# Reading an antibody interface with the YafQ toxin

The starting design is an antibody Fv that rests its loops against a largely helical face of the YafQ toxin from Burkholderiaceae.

Starting design: VH: EVQLVESGAEVKKPGSSVKVSCKASGYPFILYIYHWVRQAPGQGLEWMGGIDLLLHSTYYAQKFQGRVTITADESTSTAYMELSSLRSEDTAVYYCARYTVREPYRKIVWGQGTTVTVSS VL: QSALTQPASVSGSLGQSVTISCTGTSSDKGKVDGISWYQQHPGKAPNLMIYENRRQSGVSNRFSGSKSGNTASLTISGLQAEDEADYYCSSNYNLLYLVFGGGTKLTVL

Target: MTVVWLPRAVEQLLSIVDYISEDSPSAAIELARTIRAKADTLSAYPNRYRLGRVTGTRELVVRPNYIVVYRVAGEQVEILRVRHARKRDV

Computed backbone of the complex, before any changes:
């Protein structure tokens, strides 16, 4: 299976990383690489993680603060969104 | 201070390829998007494509799809643009530019430009 | 064909004001969000002047950016001879793709 990042997910990842890089460029790089590495495992384990709020999606938690929303579409895993998790975030 | 230094001017024959380099300094190379923009003599600015190093993603203007290849080397903090099957209308100044996607911190920096002349 | 439309030329007299428009389409590629304004003198690289309504460091307060509906505007007040240049608007289509307007030649009379 191939992992494909949709444009909105790319924008969201870059926005998060750019925000963190104001205080710590090394922390921003490390976070981005961690998110990408964990998303890459979806090629082997597409159904491992919990069901998402939207039908047909799943959620991969990367550190308690970040959520990768994805779906399995044929032979591809599509990364739809990357968002910061909050206590009351939906 | 952030700087983008491009490679020197080139004269090329039709049908050949050119590879322009863009060396970044000042901040971590992989945190930004690096774009390529050209300007033919007497013409406007024309976006060719760009690269994001965190995801190894490239984005191309449809006009250049299939002829342009954008790459980067993290170890040297250098982005590259290669344009193949050159024609005389590819004579232009080629700029690299560093962009960020986040407002309010749009730290846009441009290289000095690389003149590419395509002539017989 | 650019998704951002600029007039080919504008002119104004010394000391007057001039406005250069940058009009998008209703499509995603023609949005006027995140508009940058560049000044380019002959033989020189483009120089970023304004992002949205924010002037870059060293840019005179005679330059201002604004937006109304699907049109962004660059206003130059107190025109000086050195303001004679080409001006480009640019937008980040979906934040990853760049779009440039066709450019506007400003003539100072």

Every structure and every effect on binding here is a computer prediction, not a measurement. Binder residues are marked HC (heavy chain) or LC (light chain), and unmarked residues are the target's. Numbering is sequential along each chain.

In CDR-H1, HC Pro28, Ile30 and Leu31 cover the target's Pro25 and Ile29. HC Ile33 and HC Asp52 meet Leu14. In CDR-H2, HC Leu54 lies against Val17 and Ala32, HC Leu55 nestles among Trp5, Val10, Leu13 and Arg36, and HC His56 hydrogen-bonds to Arg36. Salt bridges join HC Arg102 in CDR-H3 to Asp18 and Glu22, and framework HC Glu74 to Arg33. In CDR-L3, LC Leu95 touches Glu11 and LC Leu96 touches Val10.

## Round 1

Q: What does HC R102N + LC L96G do to the starting design?

A: It is predicted to diminish binding, so the start remains the running best. The variant cannot be placed reliably on the target. Plausibly, neutral asparagine cannot replace the salt bridges to Asp18 and Glu22, and glycine has no side chain to cover Val10.

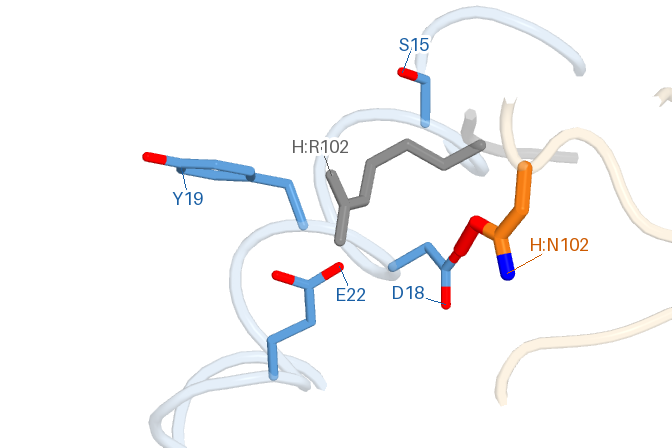
HC R102N beside Ser15, Asp18, Tyr19 and Glu22, with the old side chain gray, the new one orange and target residues blue. Each close-up shows one of several predicted models, with close polar atoms joined by dashes; a bond that most other predictions lack is treated as absent in the text.

## Round 2

Q: How does HC D52T + LC L95I fare?

A: It is predicted to bind better and becomes the running best. LC Ile95 keeps the Glu11 contact and adds Val10, while HC Thr52 lets go of Leu14. Removing a charge beside that hydrophobic residue may help, though neither substitution is tested alone.

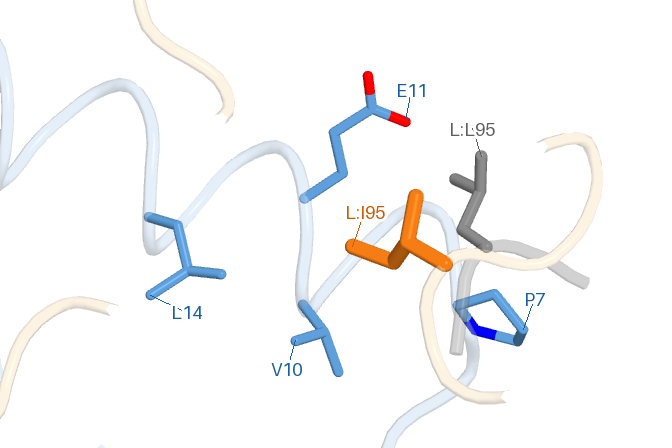
LC L95I near Pro7, Val10, Glu11 and Leu14, with the old binder overlaid on the new pose.

## Round 3

Q: What follows from HC L31W + HC Y32F + HC L54F?

A: The variant is less likely to bind, by the model, and is dropped. HC Trp31 adds contacts with Ile29 and Ala32, and HC Phe54 trades Val17 for Arg36. Lacking a hydroxyl, HC Phe32 loses the running best's hydrogen bond to Asp18. The Arg33 salt bridge also goes, perhaps because the new rings shift the fit.

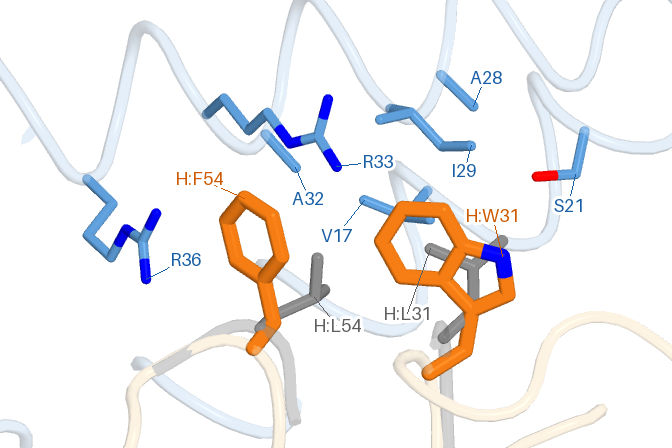
HC L54F and HC L31W with Val17, Ile29, Ala32, Arg33 and Arg36.

## Round 4

Q: How does HC I30V + HC Y32Q + HC R102F compare with the running best?

A: It is predicted to destabilize the complex and is set aside. HC Val30 still touches Ile29, but HC Gln32 loses the Asp18 hydrogen bond, and HC Phe102 exchanges both salt bridges for contacts with Ser21 and Pro25. That packing seems a poor substitute for charge pairing.

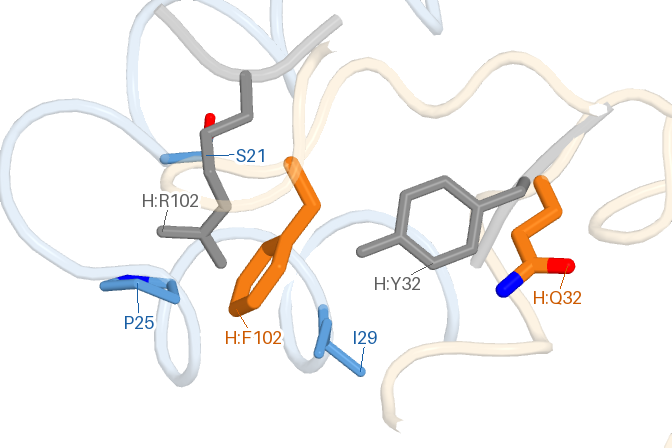
HC R102F and HC Y32Q with Ser21, Pro25 and Ile29, the old binder overlaid on the new pose.

## Round 5

Q: What is the effect of HC H56W + HC R106T + LC L96Y?

A: The set is predicted to be deleterious and is not kept. LC Tyr96 gains a hydrogen bond to the Trp5 backbone, but HC Trp56 loses the one to Arg36, and HC Val101 leaves Leu14 and Ser15. These losses may outweigh the gains. HC position 106 has no lasting contact either way.

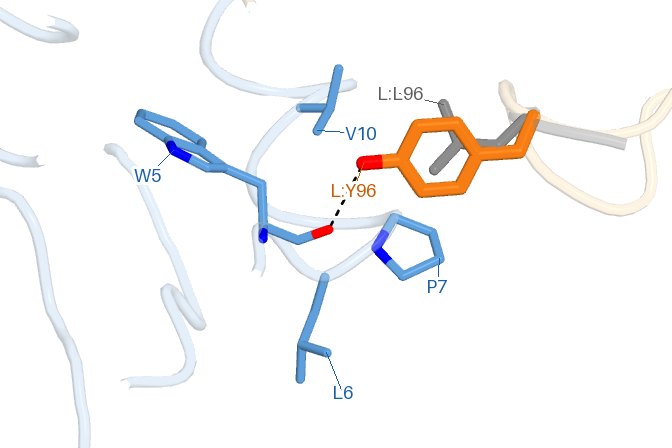
LC L96Y with Trp5, Leu6, Pro7 and Val10.

## Round 6

Q: What happens with HC Y27F + HC P28D + HC L31I?

A: The change is predicted to be neutral, so the running best stands. HC Phe27 gives up Pro25, HC Asp28 picks up Ile29, and HC Ile31 stays against Val17. Loss and gain may simply cancel.

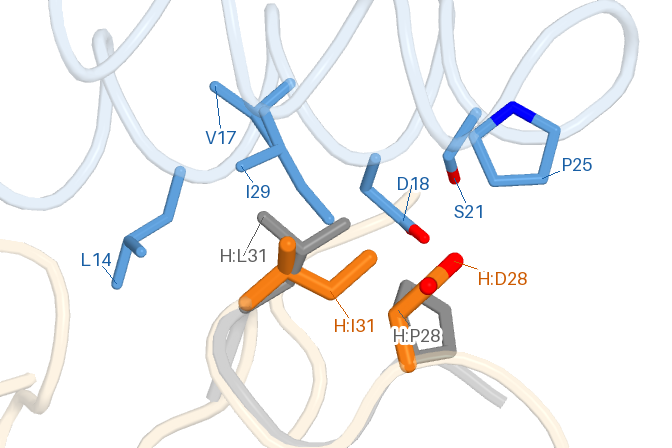
HC L31I and HC P28D with Val17, Pro25, Ile29 and nearby target residues.

## Round 7

Q: Where does HC P28L + HC L31A + HC Y32H lead?

A: It is predicted to boost binding, and all three substitutions carry forward. HC Leu28 makes a hydrophobic contact with Ile29 that proline lacked. HC Ala31 only grazes Leu14 and Val17, and HC His32 loses the Asp18 hydrogen bond, which is evidently dispensable here. The new packing and reduced bulk may together seat the loop better.

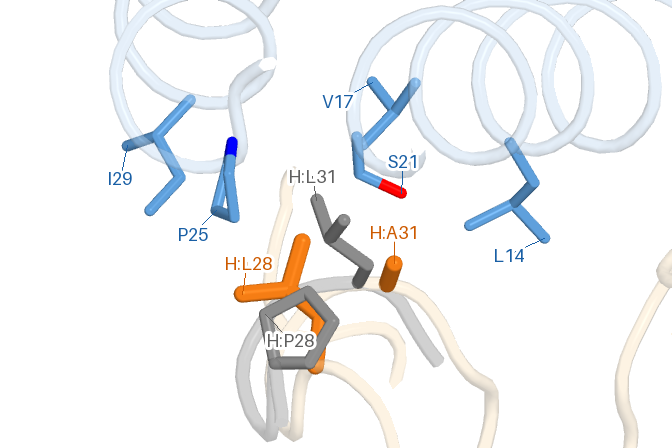
HC L31A and HC P28L with Leu14, Val17, Ser21, Pro25 and Ile29.

## Round 8

Q: What comes of HC A31W + HC R102N + LC N94F?

A: It is predicted to bind far worse and is discarded. HC Trp31 spreads over Val17, Ser21, Ala28 and Ile29, while LC Phe94 keeps the contact with Pro7. HC Asn102 still touches Asp18 but forms neither salt bridge. Lost charge, crowding in CDR-H1 or both could be responsible.

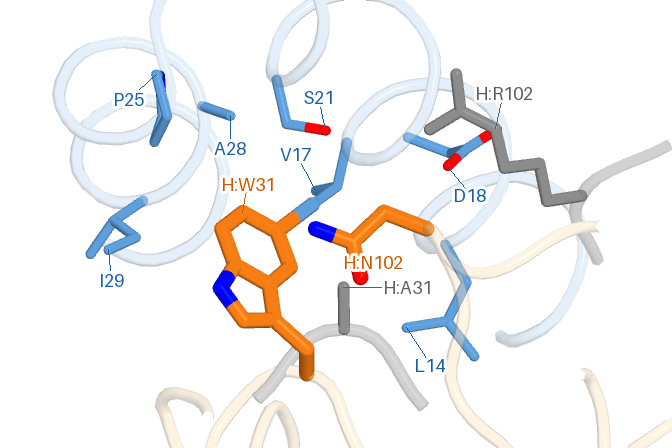
HC A31W and HC R102N with Val17, Asp18, Ser21, Ala28 and Ile29.

## Round 9

Q: How does the complex respond to HC L53P + HC P104D + LC L98W?

A: The set is predicted to stabilize it, giving a new running best. HC Pro53 just brushes Arg36, and the other two make no consistent target contact. Elsewhere, HC Val101 gains Glu11 and HC Leu54 loses Val17. These contacts do not explain the improvement.

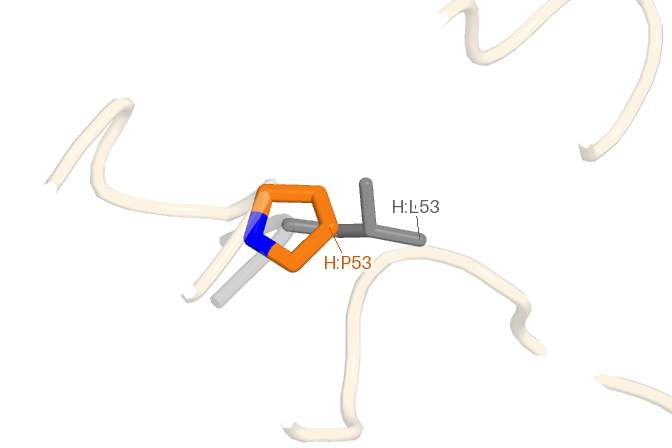
HC L53P, with no target residue near enough to draw.

## Round 10

Q: What does HC A31V + HC I33L do?

A: The pair is predicted to diminish binding and is dropped. HC Val31 rests more fully on Val17, and HC Leu33 retains Leu14. However, HC Ile30 loses Ile29 and HC Val101 loses Leu14, suggesting that even modest changes of shape can displace other contacts.

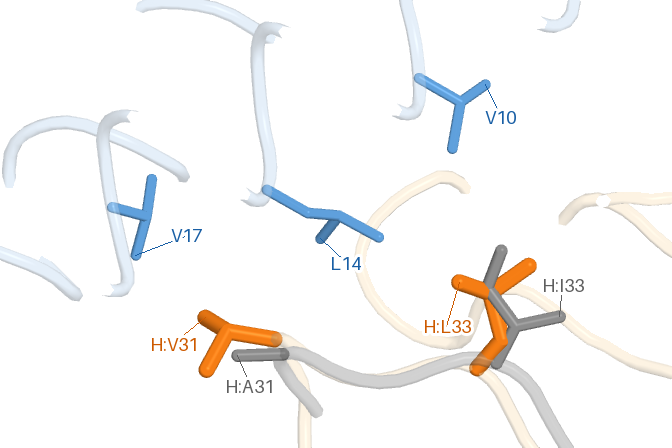
HC A31V and HC I33L with Val10, Leu14 and Val17.

## Round 11

Q: How does HC A31I + HC L55I + LC L96W turn out?

A: By the model, it is much less likely to bind, and the running best stays. HC Ile31 meets Val17 and Asp18, and LC Trp96 adds Leu6. HC Ile55 holds Trp5 and Arg36 but loses Val10 and Leu13. Isoleucine branches nearer the backbone than leucine and may fill this hydrophobic patch poorly, though the other substitutions could share the cost.

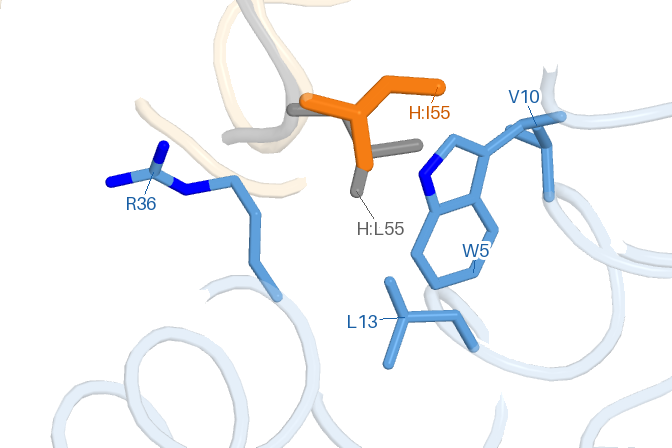
HC L55I with Trp5, Val10, Leu13 and Arg36.

## Round 12

Q: What results from HC L28N + HC T52M + HC V101M?

A: It is predicted to destabilize the complex greatly and is rejected. HC Asn28 swaps hydrophobic contact with Ile29 for a hydrogen bond to Ser21. HC Met52 reaches Val10 and Leu14, possibly crowding HC Leu55, which loses Val10. HC Met101 retains valine's partners, Glu11 and Leu14.

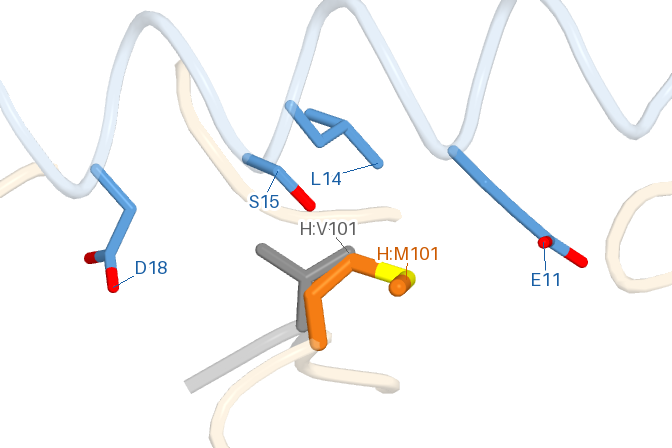
HC V101M with Glu11, Leu14, Ser15 and Asp18.

## Round 13

Q: What is the outcome of HC Y27N + HC V101Q?

A: The variant is predicted to bind about equally well and is not adopted. HC Asn27 gives up only glancing contacts with Asp18 and Ser21. HC Gln101 keeps Glu11 and Leu14 and adds Ser15, so this position appears to tolerate a polar side chain.

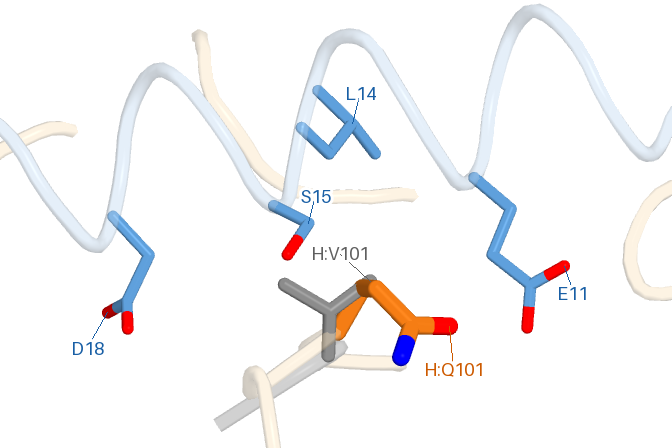
HC V101Q with Glu11, Leu14, Ser15 and Asp18.

## Round 14

Q: How does HC Y27W + HC I33P + HC R102S perform?

A: It is predicted to be deleterious and is left behind. HC Trp27 reaches Pro25, and HC Pro33 still meets Leu14. HC Ser102 replaces the Asp18 salt bridge with a hydrogen bond, probably a weaker link, and proline may strain the backbone. A new salt bridge from HC Arg106 to Glu11 apparently does not compensate.

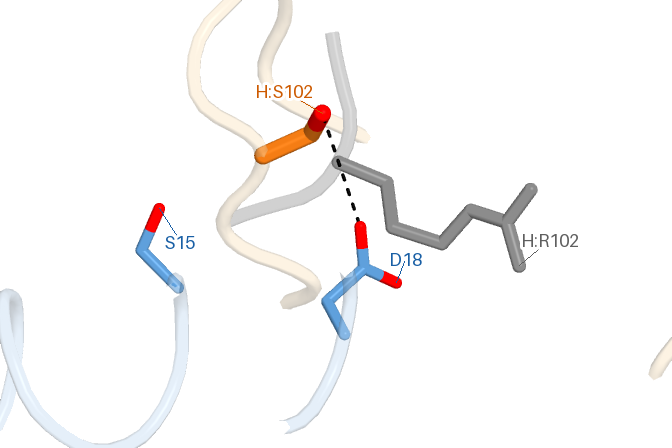
HC R102S with Ser15 and Asp18.

## Round 15

Q: What happens with HC I33L + LC L96S?

A: The pair is predicted to bind worse and is not kept. HC Leu33 stays on Leu14, but small, polar LC Ser96 releases Pro7 and Val10. Lost hydrophobic packing is a likely cause, although HC I33L also appeared in round 10 and may contribute.

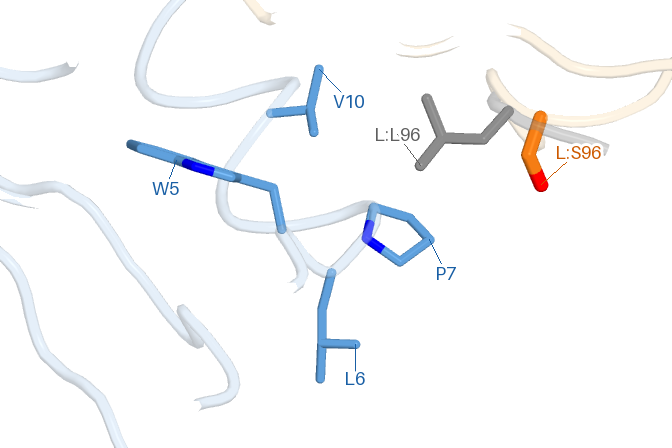
LC L96S with Trp5, Leu6, Pro7 and Val10.

## The final design

The overall best comes from round 9 and is predicted to bind far better than the start. It carries HC P28L + L31A + Y32H + D52T + L53P + P104D and LC L95I + L98W.

Final design: VH: EVQLVESGAEVKKPGSSVKVSCKASGYLFIAHIYHWVRQAPGQGLEWMGGITPLLHSTYYAQKFQGRVTITADESTSTAYMELSSLRSEDTAVYYCARYTVREDYRKIVWGQGTTVTVSS VL: QSALTQPASVSGSLGQSVTISCTGTSSDKGKVDGISWYQQHPGKAPNLMIYENRRQSGVSNRFSGSKSGNTASLTISGLQAEDEADYYCSSNYNILYWVFGGGTKLTVL

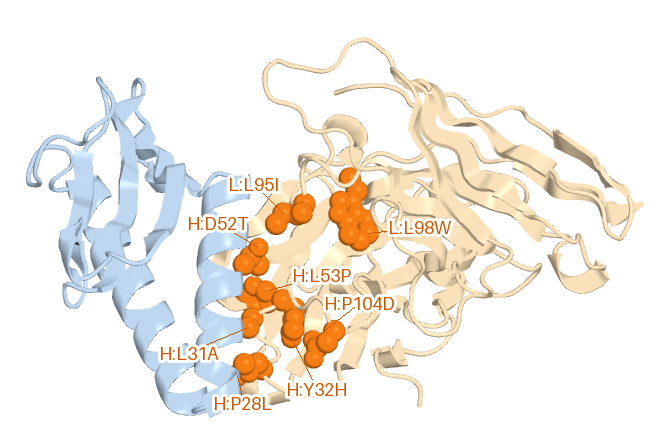
The whole final complex, with the target pale blue, the binder pale orange and side chains that differ from the start as orange spheres.

## What this target wants

Because substitutions always came in groups, preferences at single positions are inferences. The predictions favor medium-sized aliphatic side chains on the target's hydrophobic patches: HC Leu28 and HC Ile30 on Ile29, HC Ile33 on Leu14, HC Leu54 on Leu13 and Ala32, HC Leu55 among Trp5, Val10 and Leu13, and LC Leu96 on Pro7 and Val10. They also favor a small alanine at HC 31 and a compact, neutral threonine at HC 52.

Around this packing, the favored design pairs HC Arg102 with Asp18, HC His56 with Arg36, and HC Glu74 with Arg33.

The predictions argue against removing the positive charge at HC 102, enlarging HC Ala31, reshaping HC Ile33 or HC Leu55, and making LC Leu96 tiny or aromatic. They give little reward for extra contacts from bulky side chains when established packing or charge pairs are lost.